Student: Which surface of this FkbM family methyltransferase does the minibinder cover?

The target sequence is: MHRLPPALAAAATPRILELLGDGPGRVLELGFAGIHARPLELAGWEVVVVEPDPVRVEQARQRGAQVVDRPEDRFDAVVAPAGAGLEGIEAARAIIVARDGSVHERR

The starting binder, 85 residues long, is: MELLKSFKFKFKRKGNKVYLQVKFYEENNDLIVIAKIRDDGDERIARIRFKVGKPGKKGLKRIAITLAIALEDLADDEEFLKSLQ

The two are predicted to dock like this:
């Protein structure tokens, strides 16, 4: 899984919200250590965070994010970096953040 | 490159205040965002290009506030600070 610098990942937030829209609903954030959780929550989303790196799990929790090891529910959307494996994730929409920080929605 | 708007924010990190200035520019059809973060006399700049081509209906203020919220959570994160210019 490709990691973006945190500044670039945070900078993607406005475009993520432009594509995703406002809640209500449930969003899975994968691999960004909860960077997007509070802005998404303020837009009305319930955010669940999955972070594969144990060091970054602690960062996400310190930010107040709801971190789980395995997502067991369906989500209205997933926000993930390009190249992330989405196997086993049930989400109606996928918002992808590329390595250069650009954002697109995958079908 | 034409300056469209500038916004300033102040938030707290343990023991210190952090200042964020967000400037928006237009270059061709792209939106350029320059975020300058100042902490304890240090200054770091992040430059972001939105290459989508069509601006949404959202005001630049909402974009700036969204960035400020996201960056506030990262203001004392060592990895984040190292990722700035």
């Amino acid at each position: 899984m490709h990691r973006l610098p945190p500044a670039l990942a945070a900078a993607a937030t406005p475009r993520i919200l432009e594509l995703l829209g406002d809640g209500p609903g449930r969003v899975l954030e994968l691999g960004f250590a909860g960077i997007h959780a509070r802005p998404l929550e303020l837009a009305g989303w319930e955010v669940v965070v999955v972070e594969p790196d144990p060091v970054r799990v602690e960062q996400a929790r310190q930010r107040g994010a709801q971190v789980v090891d395995r997502p067991e529910d369906r989500f209205d959307a997933v926000v993930a970096p390009a190249g992330a494996g989405l196997e086993g994730i049930e989400a109606a929409r996928a918002i992808i953040v590329a390595r250069d920080g650009s954002v697109h929605e995958r079908r | 490159m034409e300056l469209l708007k500038s916004f300033k924010f102040k938030f707290k990190r343990k023991g210190n205040k952090v200042y964020l200035q967000v400037k928006f520019y237009e270059e061709n059809n792209d939106l350029i965002v320059i975020a300058k973060i100042r902490d304890d006399g240090d200054e770091r700049i992040a430059r972001i290009r939105f290459k989508v081509g069509k601006p949404g209906k959202k005001g630049l203020k909402r974009i700036a506030i969204t960035l400020a919220i996201a960056l506030e959570d990262l203001a004392d994160d060592e990895e984040f600070l190292k990722s700035l210019q």

Tutor: The modelled site is mostly helical, taking in the target's N-terminal stretch and neighbouring helices and loops. Every structure and binding outcome here is a computer prediction, not a measurement.

Student: Should I prioritize the binder mutation I63H?

Tutor: Yes, predicted binding rises, and this candidate becomes the working design. The starting binder has no reliable placement, whereas H63, in helix 1, rests against target P14. Its ring may suit the proline surface.

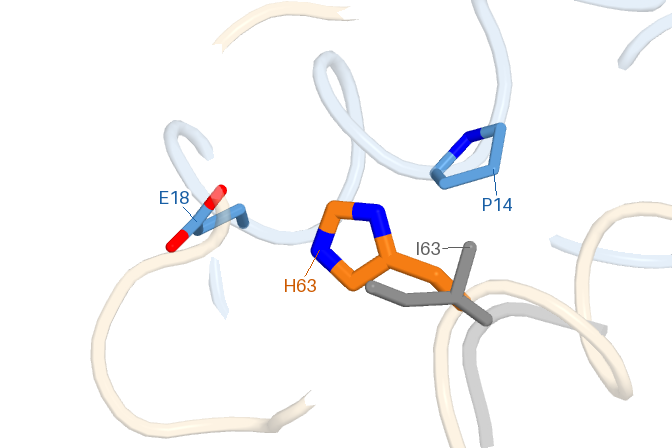
I63H near target P14 and E18, with the old side chain gray, the new one orange and target residues blue. Dashes in these pictures mark polar contacts in a single prediction; only those that persist from model to model count as bonds in the text.

Student: What happens if we add K23Q, T66I and S83E?

Tutor: Predicted binding improves, so all three stay. In helix 1, I66 keeps threonine's contacts with target T13 and P14 and adds L17, plausibly a better hydrophobic match. In helix 2, E83 retains serine's hydrogen bond to the target A7 backbone, while packing shifts from P5 to A7. Position 23 makes no lasting contact either way. No single mutation can be credited.

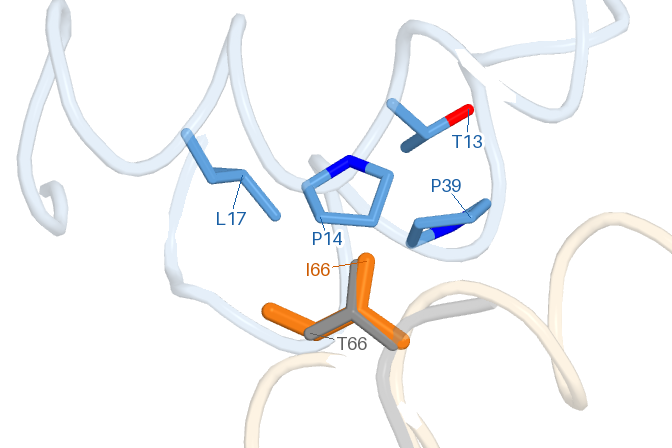
T66I beside target T13, P14, L17 and P39.

Student: Does the binder attach better after A70Q, L74K and E79W?

Tutor: No, it is predicted to attach far less well, with no dependable pose. Previously A70 touched target A10, L74 met target P6 and I35, and E79 paired with target R3. Polar groups may fit those nonpolar contacts poorly.

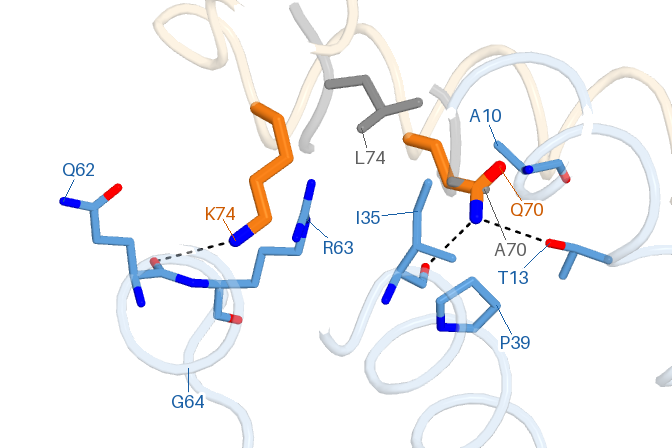
A70Q and L74K near target A10, T13, I35 and P39.

Student: How do F50Y, A70V and E83A affect the bound state?

Tutor: It is destabilised in the model. Y50 hydrogen-bonds to the backbone of target A11, where phenylalanine packed, and V70 adds target T13 and P39. But A83 loses the hydrogen bond to target A7, and binder L74 and E79 lose contacts too. Those losses may outweigh the gains.

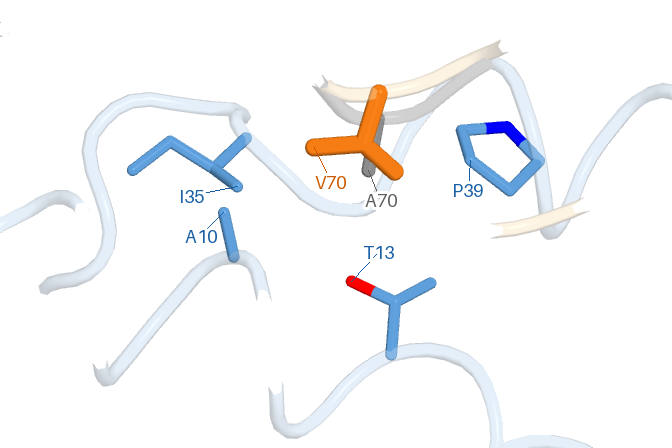
A70V among target A10, T13, I35 and P39.

Student: Is a candidate with F50M, R62E and E78P worth prioritizing?

Tutor: Yes, expected binding rises, and all three join the working design. M50, in strand 4, still lies against target A11, E62 gives up arginine's salt bridge to target D22, and position 78 stays off the interface. The binder's loop gains contacts with target R15, L17 and E18, so the benefit may be indirect.

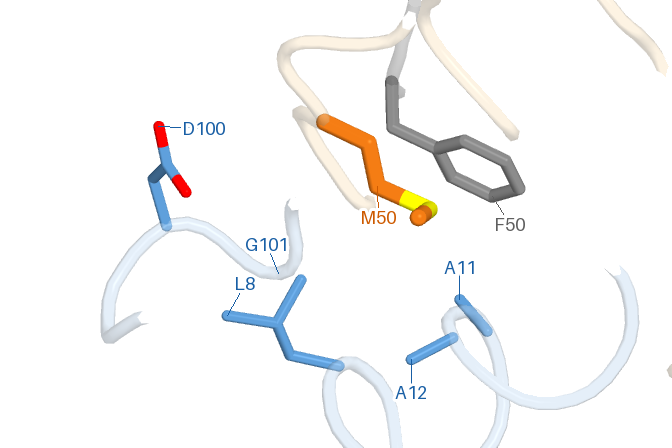
F50M near target L8, A11, D100 and G101.

Student: What happens to binding with D73Y, D77E and E79I?

Tutor: It gets much weaker in the prediction, and the placement becomes uncertain. Binder D73 and D77 had salt bridges to target R38 and R63 respectively, while E79 touched target P6. Removing two acids near this arginine-rich surface is a plausible cause.

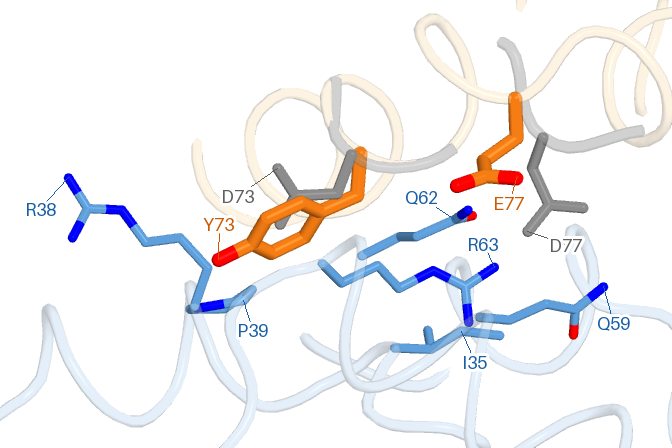
D73Y and D77E near target R38, Q59 and R63.

Student: Does A46G make the binder attach better?

Tutor: No, it is expected to attach less well. A46, in strand 4, only grazes target A7, and glycine loses that touch. Binder L67 also leaves target A10, although K58 gains a salt bridge to target D22. Glycine may loosen the strand.

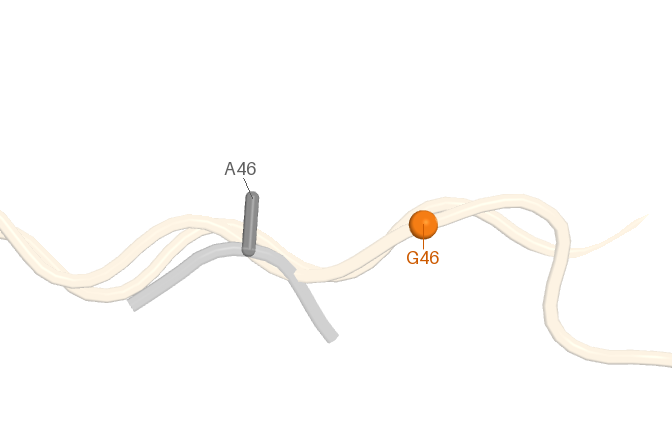
A46G, with the old binder laid onto the new pose and no target residue close enough to draw.

Student: How would you characterise the impact of R49H, L67K and E83R?

Tutor: The modelled bound state is greatly destabilised, with no convincing pose. R49 only brushed the target, but L67 sat on target A10 and A11, and E83 bonded to the target A7 backbone. A charge against those alanines could be costly, as could the charge reversal at 83.

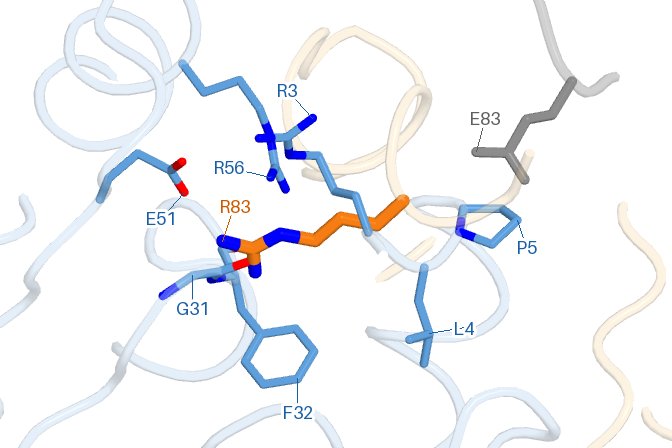
E83R laid onto the earlier design's pose, near target R3, P5 and R56.

Student: Should G53P be a priority?

Tutor: No, predicted binding falls. This loop glycine makes a backbone hydrogen bond to target R15. Proline merely leans on R15, and binder K54 loses its bond there too, perhaps because the ring restricts the loop's shape.

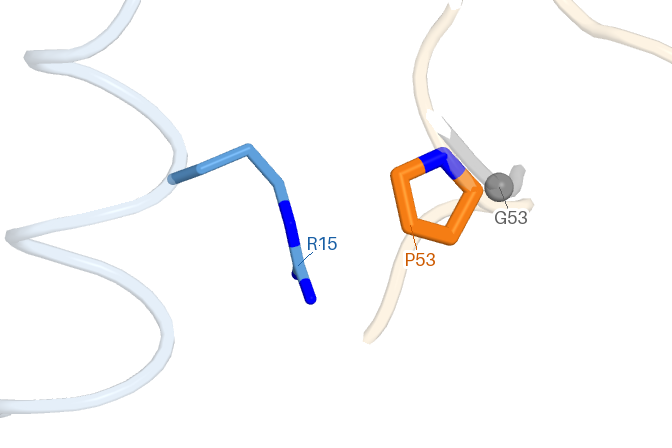
G53P beside target R15.

Student: What if we go with K58R, E72A and F80Y?

Tutor: Computed binding gets much weaker. R58 forms salt bridges with target E18 and D22, but binder G56 and H63 lose their hydrogen bonds to that glutamate. A72 drops the bridge to target R38, and Y80 keeps target A7 but loses P6. The new charge pairs apparently cannot compensate.

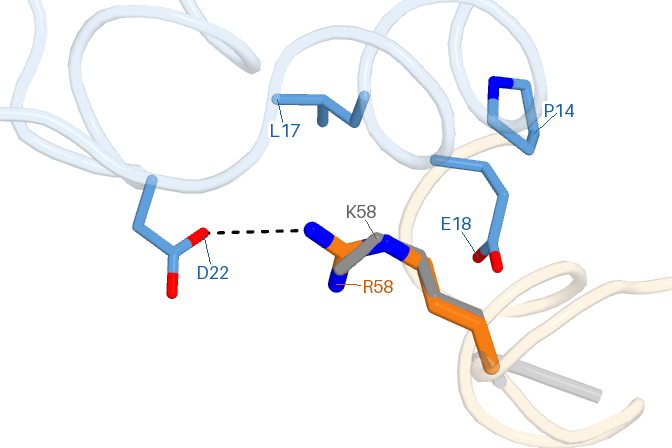
K58R near target L17, E18 and D22.

Student: Is attachment better after P55L, E79R and E83Y?

Tutor: No, predicted attachment is far poorer, and no clear pose emerges. P55 skimmed target R15 and E18, while the two glutamates lay along target P5 to A7. Replacing acids near the target's arginines may be unfavorable.

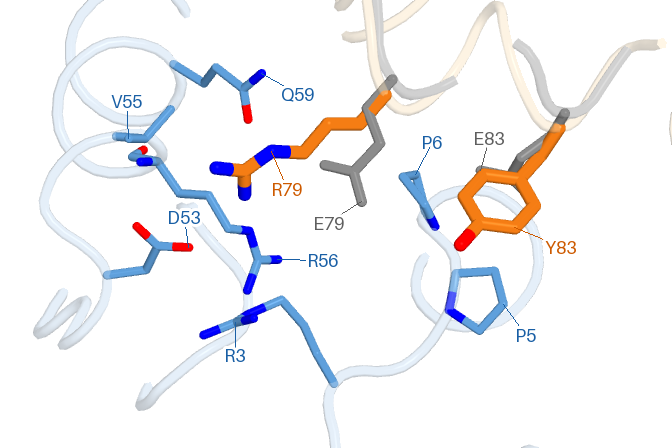
E83Y and E79R laid onto the earlier design's pose, near target R3, P5, P6 and R56.

Student: What do A46V, L67H and I69M do to the bound state?

Tutor: It is strongly destabilised in the model, leaving the binder without a trustworthy position. A46 contributed little contact, but L67 covered target A10 and A11, and I69 fitted against target R38, P39 and L42. Helix 1 may need those particular aliphatic shapes.

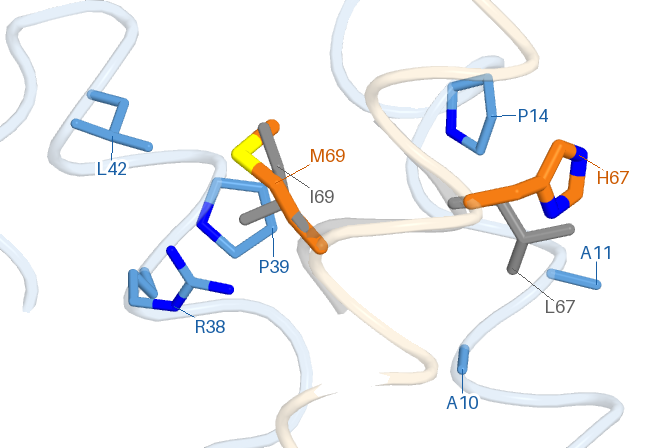
I69M and L67H near target A10, A11, R38, P39 and L42.

Student: Should I prioritize A70V alone?

Tutor: There is no particular reason to, as predicted binding is about unchanged, and A70 stays. Valine adds target T13 and P39 to the A10 contact, but binder L67 shifts from target A10 to P14. This hints that F50Y or E83A drove the earlier decline, although the background differs.

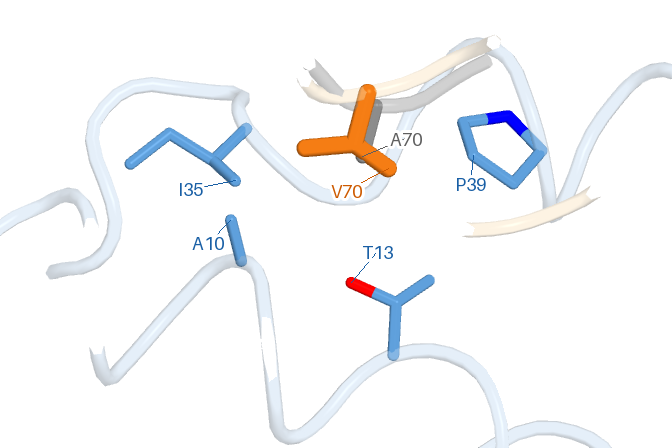
A70V beside target A10, T13, I35 and P39.

Student: What becomes of binding with G56A, D73N and D77F?

Tutor: It is predicted to weaken sharply. A56 keeps the backbone bond to target E18, though nearby loop contacts are lost. N73 and F77 still touch the target, but the salt bridges to its R38 and R63 vanish, suggesting that charge matters beyond contact alone.

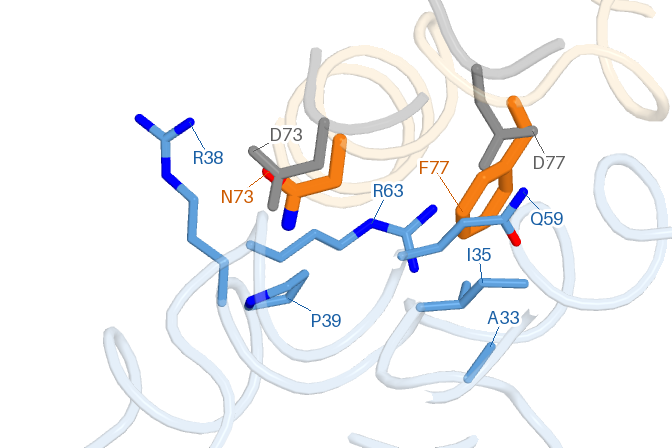
D73N and D77F near target R38, Q59 and R63.

Student: Does the candidate with H63N, D73W and D77R attach better?

Tutor: No, it is expected to attach far less well and finds no settled pose. Binder H63 had packed against target P14 and hydrogen-bonded to E18. That ring is gone along with both aspartates, and R77 may repel target R63.

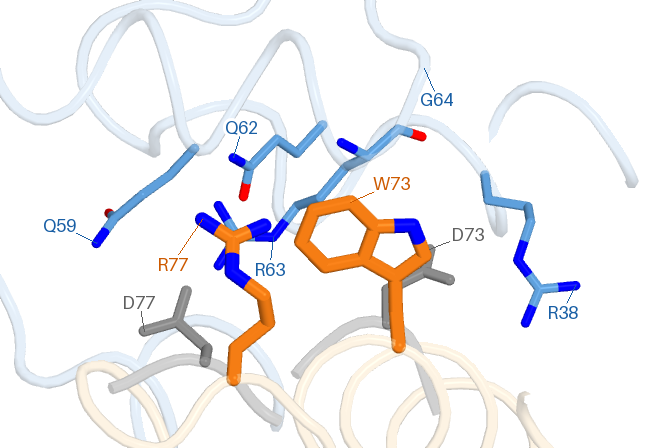
D73W and D77R laid onto the earlier design's pose, near target R38, Q59 and R63.

Student: How does the bound state respond to I48V, V52I and L67R?

Tutor: The model has it heavily destabilised, with no credible placement. I48 spanned target A7, L8 and A11, while V52 just reached target R15. Like lysine and histidine, arginine puts a polar group where L67 met the target's alanines. That suggests a need for a nonpolar residue, though none of these mutations comes alone.

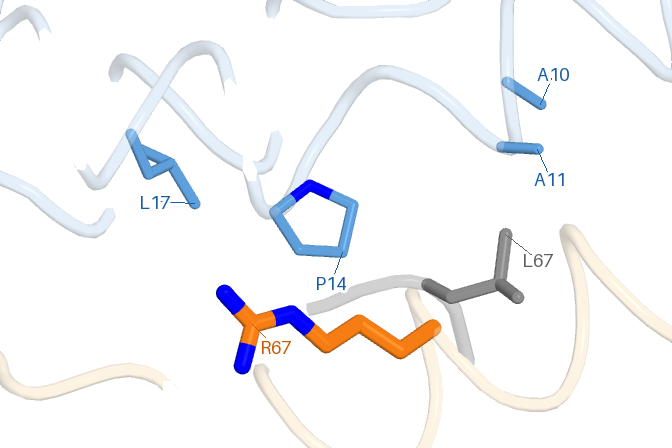
L67R near target A10, A11, P14 and L17.

Student: Would you prioritize Q21E, K51P and G56P?

Tutor: Yes, predicted binding rises greatly, and all three are kept. K51 only grazed target D100 and S102, whereas P51 rests on D100 and makes a backbone hydrogen bond to target R15. Binder M50 gains target R15 and G101. P56 loses glycine's bond to target E18, binder K54 loses its bond to target R15, and position 21 stays out of steady contact. The prolines may hold strand and loop in a favorable shape, but their shares cannot be separated.

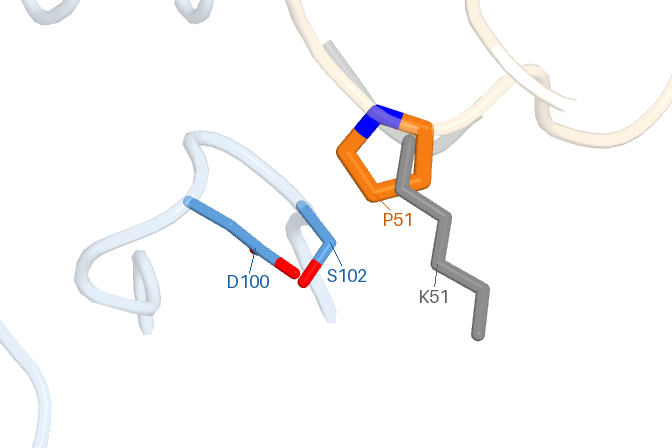
K51P beside target D100 and S102.

Student: Which design comes out best overall?

Tutor: That last candidate, with a confidently modelled interface and far better predicted binding than the start. It carries Q21E, K23Q, F50M, K51P, G56P, R62E, I63H, T66I, E78P and S83E.

Its sequence is: MELLKSFKFKFKRKGNKVYLEVQFYEENNDLIVIAKIRDDGDERIARIRMPVGKPPKKGLKEHAIILAIALEDLADDPEFLKELQ

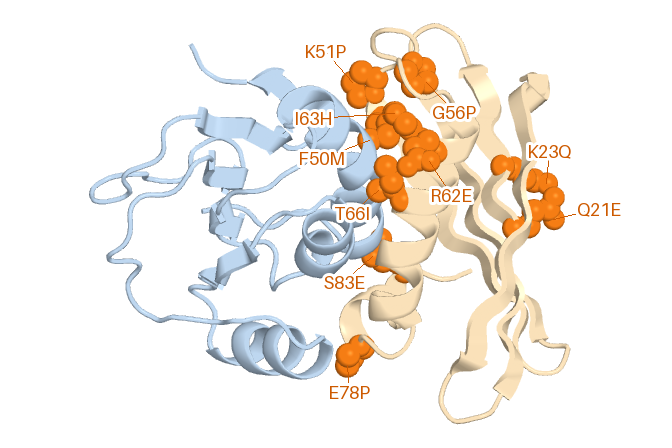
The final complex, with the target pale blue, the binder pale orange and side chains that differ from the start as orange spheres.

Student: What does this target want from a binder?

Tutor: The predictions favor a nonpolar centre, with binder I48, M50, I66, L67, L74 and F80 covering the target from P6 to L17, I69 against target P39 and L42, and alanine or valine at 70. Histidine at binder position 63 suits target P14 and E18.

Around that centre, they favor acids at binder 72, 73, 77 and 79 facing target R38, R56 and R63, and E83 bonding to the target A7 backbone. Binder P51, K57 and K58 offer backbone hydrogen bonds to target R15 and E18.

They disfavor glycine at 46 and proline at 53. Less certainly, since these mutations come in groups, they argue against polar residues at 67, 70 and 74, and against stripping away the acids that face the target's arginines.